Student: The target is a PAS domain-containing protein from the Patescibacteria group: MAEDTHHEHLIKELTQLLEPVLTGSPQAVYLYLDDTHKACNQKFADLIGYTSPEEWVANENPIDDVDEEDQERTVKAYMNASTNLKASEEKINLVKKDGEKISVEVIFVPLSYRNEIFVLHFIERR

The starting minibinder has 66 residues: SEEEYRRRIRSFNLEMGEKLSEELQELERGGEDIEEPYEAEMRRLIAEAKALYEEYAEYREEEERQ

Modelled complex:
Amino acid sequence: MAEDTHHEHLIKELTQLLEPVLTGSPQAVYLYLDDTHKACNQKFADLIGYTSPEEWVANENPIDDVDEEDQERTVKAYMNASTNLKASEEKINLVKKDGEKISVEVIFVPLSYRNEIFVLHFIERR
Amino acid sequence: SEEEYRRRIRSFNLEMGEKLSEELQELERGGEDIEEPYEAEMRRLIAEAKALYEEYAEYREEEERQ
Repeated sequence: MAEDTHHEHLIKELTQLLEPVLTGSPQAVYLYLDDTHKACNQKFADLIGYTSPEEWVANENPIDDVDEEDQERTVKAYMNASTNLKASEEKINLVKKDGEKISVEVIFVPLSYRNEIFVLHFIERR
Repeated sequence: SEEEYRRRIRSFNLEMGEKLSEELQELERGGEDIEEPYEAEMRRLIAEAKALYEEYAEYREEEERQ
């Protein structure tokens, strides 16, 4: 409860700091702390078939948006960013809400804010 | 061109990520306990991103007028 409130505060603050990136980027963008504390721009929601960022944020199993064959590689890239603090780029397939698979390139970027590690993602359809 | 801007933006976003990653690794190595230099670099790179994204937006608006 208190931990969730703290993380909700942090994601809001970092999202405000990153507003020029989230709003201005021509790429789809999402920011991730954990499955229940994340944010994205409208371009990302559109890319994977959600109506709004809020609808995507409400999905507490975002790994399901990644094609099953690419889930392990995606988790490894996330861990490389969150644990080893290294940026990287991966080519993976996502699964839209309607089941359509799309090929994307994802840039994983570790960020520190108030002693928590977030991972910022830039996504472009191939 | 549209393709040139997309390449520039993709390259910038990756470079920004690599620079921030390097700064974060330096912070973790104990050079500084305070996040102030790291946050300053993050804000600087965000400002650079904003400028590039605005340049692209201006290009798109000009293309629509033609």

Where do they meet?

Tutor: Binder helix 1 lies across target strand residues, including I107, P110, L111 and F122, and loop residues Q27 and L85. Helix 2 covers the target's helical L17, P20 and V21 and reaches P26. Every structure and outcome here comes from computation, not experiment.

Student: What does the binder mutation E35H do?

Tutor: E35, on helix 2, only grazes target R114 and N115. The calculation is indifferent, so the starting design stays. Histidine just brushes N115, suggesting a peripheral position.

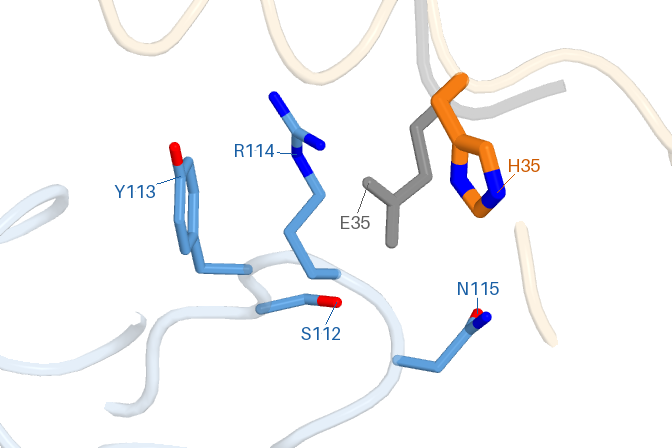
E35H near target R114 and N115, with the old side chain gray, the new one orange and target residues blue. In every panel, a dashed line is a polar contact in that particular model; a bond that most other predictions lack is treated as absent in the text.

Student: And L14N, on helix 1?

Tutor: Binder L14 rests against target I107. This candidate is disfavored. Asparagine still reaches I107, but a polar amide probably makes a poor partner for that hydrocarbon side chain.

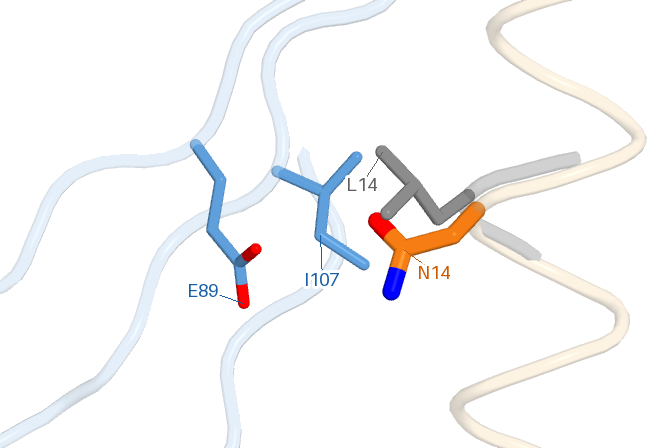
L14N beside target E89 and I107.

Student: What about L14I, at that same contact with I107?

Tutor: The calculation disfavors it too. Isoleucine touches target I107 and E89. Being hydrophobic is apparently not enough, and branching next to the backbone may fit badly here.

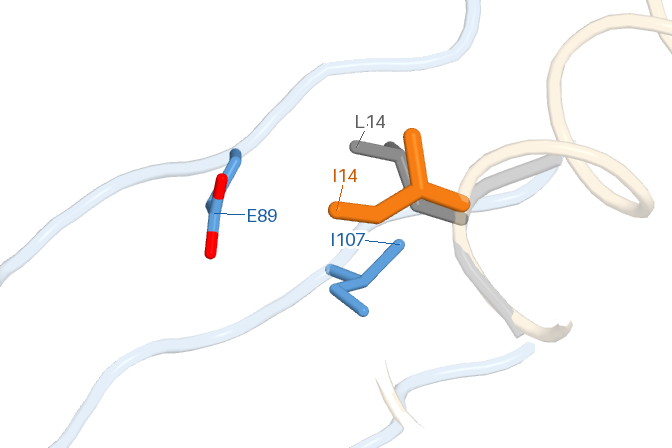
L14I beside target E89 and I107.

Student: How does N13H fare?

Tutor: N13, on helix 1, hydrogen-bonds to target Q27 and leans on F122. The mutation is favored, giving the best design so far. Histidine keeps both contacts and also packs against Q27, while binder R10 gains a salt bridge to target E105. The ring plausibly adds contact surface without sacrificing the hydrogen bond.

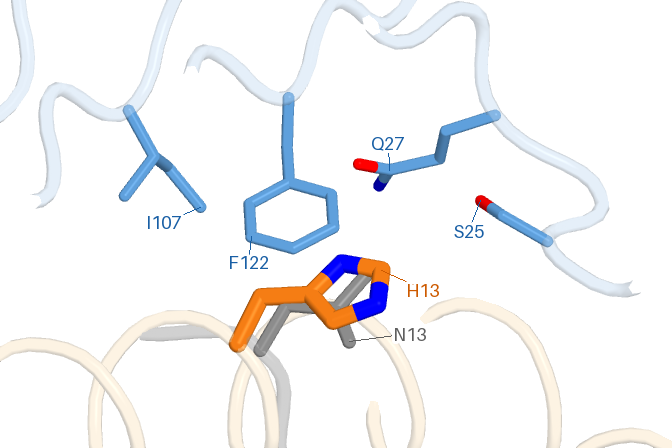
N13H with target Q27 and F122.

Student: With H13 in place, what about S21A?

Tutor: In this design S21, on helix 1, hydrogen-bonds to the backbone of target A87. The result is about even, so serine stays. Alanine sits against target K86 and P110, perhaps offsetting the lost bond, and the bridge to E105 disappears.

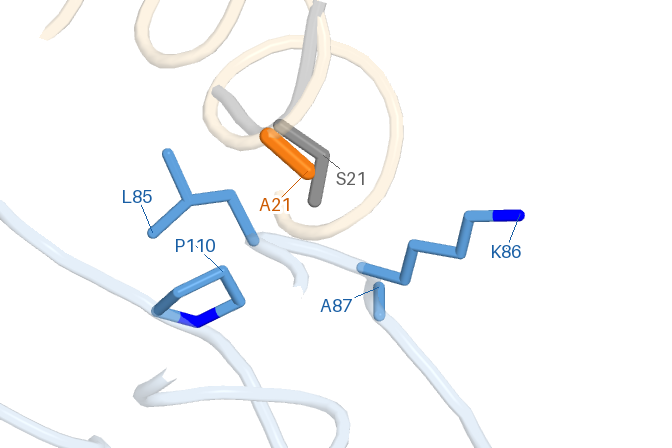
S21A among target K86, A87 and P110.

Student: And Y59W?

Tutor: Y59, on helix 2, has no lasting target contact. The calculation shows no preference, and the mutation is dropped. Tryptophan makes none either, probably being too far away.

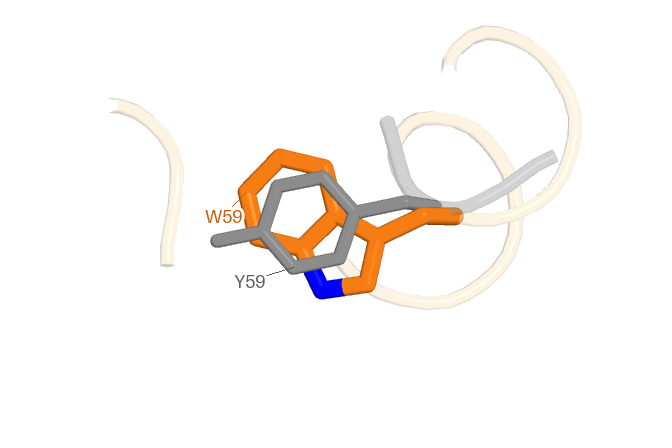
Y59W, with no target residue near enough to draw.

Student: What happens with S21A+L24I+I34M?

Tutor: S21 has its bond to target A87; L24, also on helix 1, contacts target L85, P110, L111 and S112; I34, on helix 2, has no stable partner. This candidate is favored and becomes the best design so far. A21 meets L85, I24 adds target I117 to leucine's contacts, and M34 remains unengaged. Binder L14 also gains target A87 and S88. Better nonpolar fit may explain it, but no single mutation can take the credit.

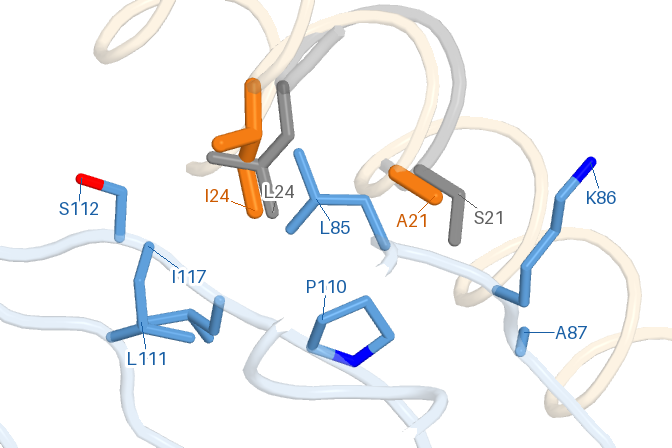
L24I and S21A with target L85, A87, P110, L111, S112 and I117.

Student: Building on that, what about E18W+I46W+Y53L?

Tutor: E18, on helix 1, skims target A87. On helix 2, I46 covers target L17, L18 and P20, and Y53 spans V21, G24, S25 and P26. The calculation strongly disfavors the combination. The binder cannot be placed reliably, so there are no new contacts to interpret. Crowding by tryptophan or loss of the tyrosine ring could be responsible.

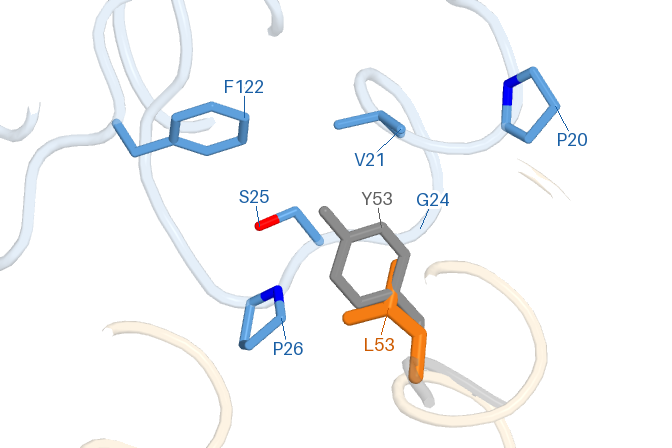
Y53L with target V21, G24, S25 and P26.

Student: And H13R?

Tutor: H13 hydrogen-bonds to target Q27 and nestles against it and F122. Arginine is heavily disfavored, although it keeps those contacts and adds a hydrogen bond to target S25. Binder R10 switches its salt bridge from target E124 to E89, and binder I9 and L14 lose target P26 and A87, respectively. The longer side chain may unsettle its neighbors.

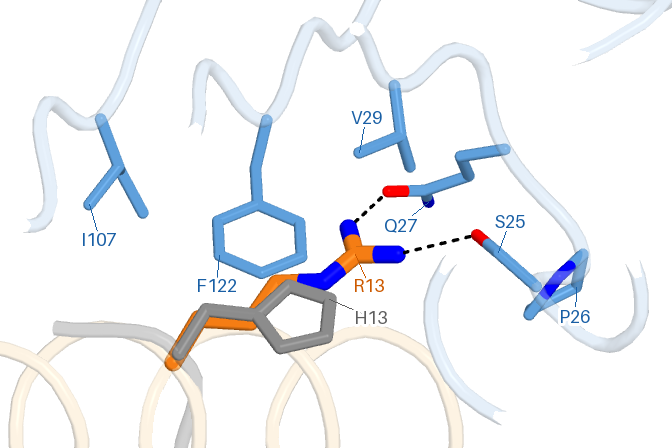
H13R with target S25, Q27 and F122.

Student: What does I9L do?

Tutor: I9, on helix 1, lies against target P26. The candidates come out level, so I9 stays. Leucine also contacts P26, suggesting that either shape serves.

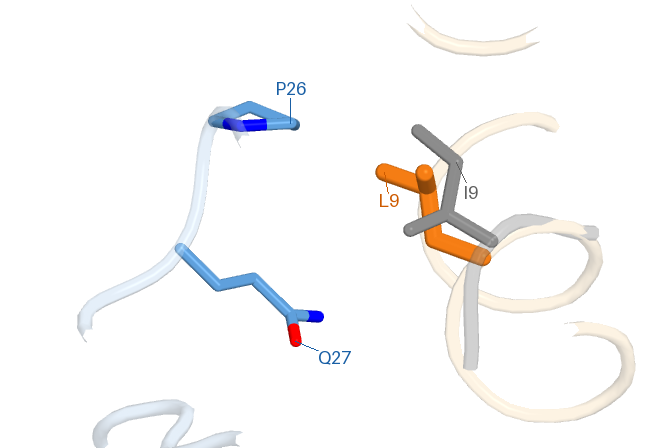
I9L beside target P26 and Q27.

Student: How about H13A+A21S+R43P?

Tutor: H13 engages target Q27 and F122, A21 touches L85, and R43, on helix 2, rests on L17. This set is strongly disfavored. A13 touches target I107 and F122 but loses the Q27 bond, S21 hydrogen-bonds to the L85 backbone, and P43 has no steady contact. Binder Y38 also loses its backbone bond to target S112. The lost bonds may matter, as may proline's tendency to disrupt helices.

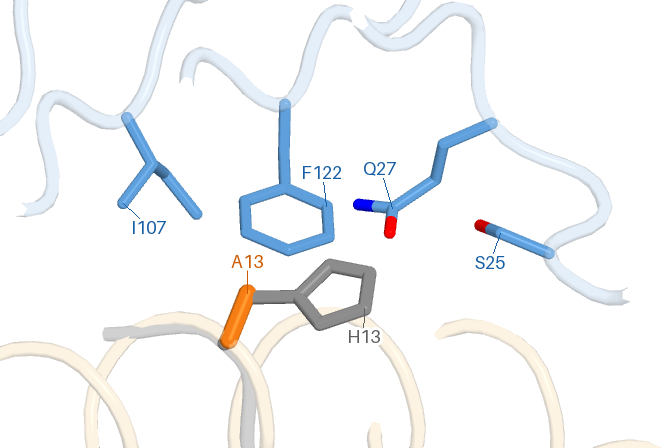
H13A with target Q27, I107 and F122.

Student: And R10H+G17Y+A21M, all on helix 1?

Tutor: R10 forms a salt bridge with target E124, G17 lightly touches A87, V109 and P110, and A21 meets L85. The calculation disfavors this by a wide margin. H10 trades the bridge for a hydrogen bond to target E89 and contact with I107. Y17 presses on L85, P110 and L111, M21 disengages, and binder I24 loses target S112 and I117. Added bulk may prop the helix away, though the lost bridge could also contribute.

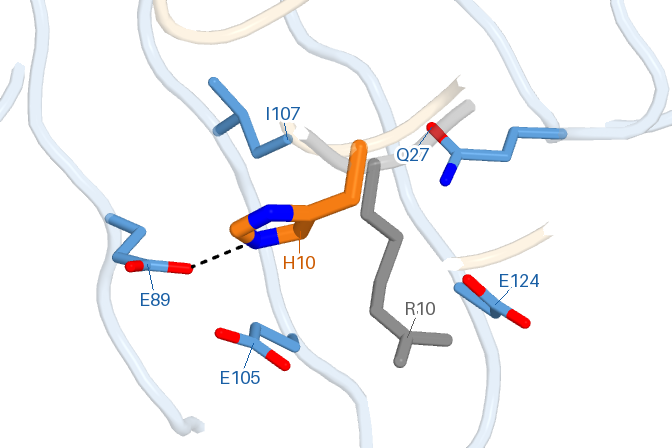
R10H with target E89, I107 and E124.

Student: What about Y53F?

Tutor: Y53 lies along target V21, G24, S25 and P26. Removing its hydroxyl is disfavored. Phenylalanine keeps the other contacts but loses V21, so tyrosine's extra reach seems useful.

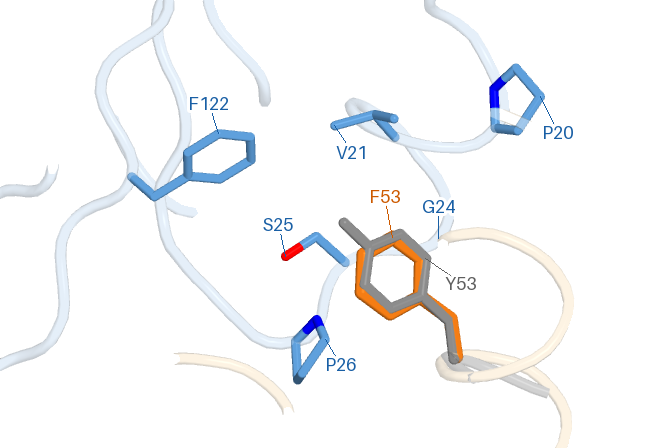
Y53F with target V21, G24, S25 and P26.

Student: How does L14M+E18N+L20Q do?

Tutor: On helix 1, L14 contacts target A87, S88 and I107, E18 grazes A87, and L20 brushes V109, P110 and L111. The candidate is strongly disfavored. Yet M14 and N18 keep the same partners, and Q20 meets L111 and hydrogen-bonds to the backbone of target S112. The contacts don't explain the drop; partly burying a polar glutamine is one possible cost.

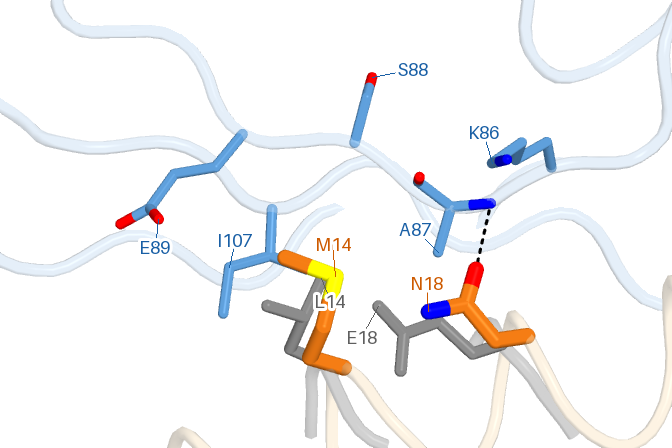
L14M and E18N near target A87, S88 and I107.

Student: And H13V+I24N+Y53V?

Tutor: H13 holds target Q27 and F122, I24 fills the patch from L85 across to I117, and Y53 covers V21 and G24 through P26. This is heavily disfavored. V13 touches target I107 and F122 without the Q27 bond, N24 retains only L85, and V53 only G24. Binder R6 gains bonds to target P26 and Q27, but the widespread losses probably outweigh them.

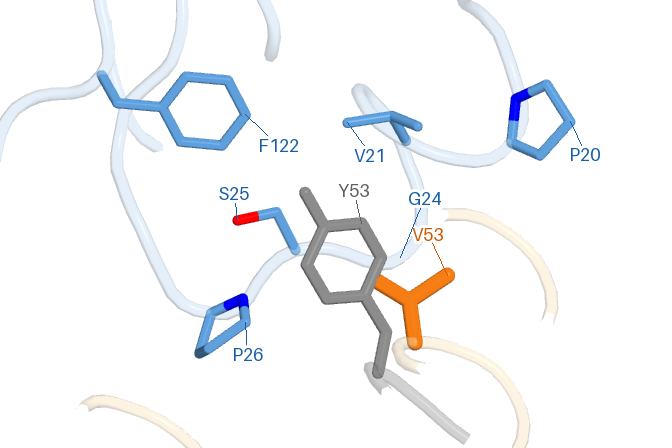
Y53V with target V21, G24, S25 and P26.

Student: What about L14F?

Tutor: Binder L14 sits on target A87, S88 and I107. The calculation rates the two about equally, so leucine stays. Phenylalanine keeps the same partners, suggesting room for a ring but little to gain from it.

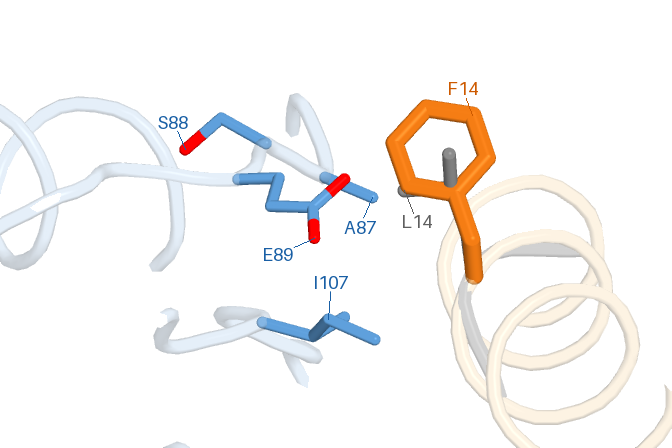
L14F with target A87, S88 and I107.

Student: Which design is best overall?

Tutor: The one carrying N13H+S21A+L24I+I34M, which is strongly favored over the start and has a confidently predicted interface: SEEEYRRRIRSFHLEMGEKLAEEIQELERGGEDMEEPYEAEMRRLIAEAKALYEEYAEYREEEERQ

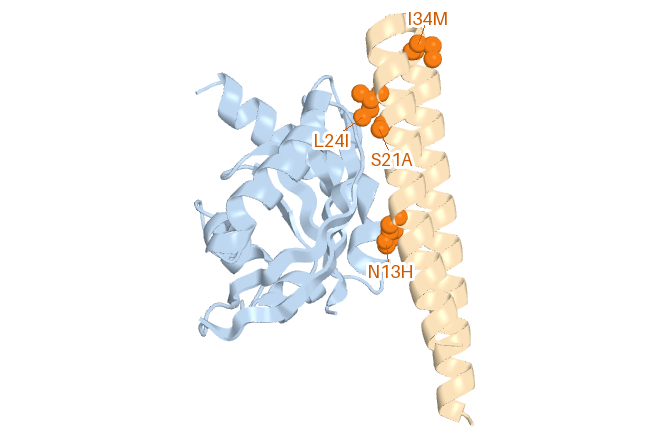
The final complex, with the target pale blue, the binder pale orange and the mutated side chains as orange spheres.

Student: So what does this target want from a binder?

Tutor: On helix 1, the predictions favor histidine at 13, hydrogen-bonding to target Q27 while packing against F122, and leucine or phenylalanine at 14, over target I107. They favor A21 and I24, introduced together with M34, against the nonpolar patch around target L85. On helix 2, they prefer tyrosine at 53, spanning target V21 to P26.

The best model also pairs binder R6 and R10 with target E124, bonds binder Y38 to the backbone of target S112, and sets binder M42 and I46 against target L17, though no candidate isolates their contributions.

The predictions argue against arginine at 13, asparagine or isoleucine at 14, and phenylalanine at 53. Less certainly, because these come in combinations, they discourage bulk at 17, 21 and 46, polar residues at 20 and 24, and proline within helix 2.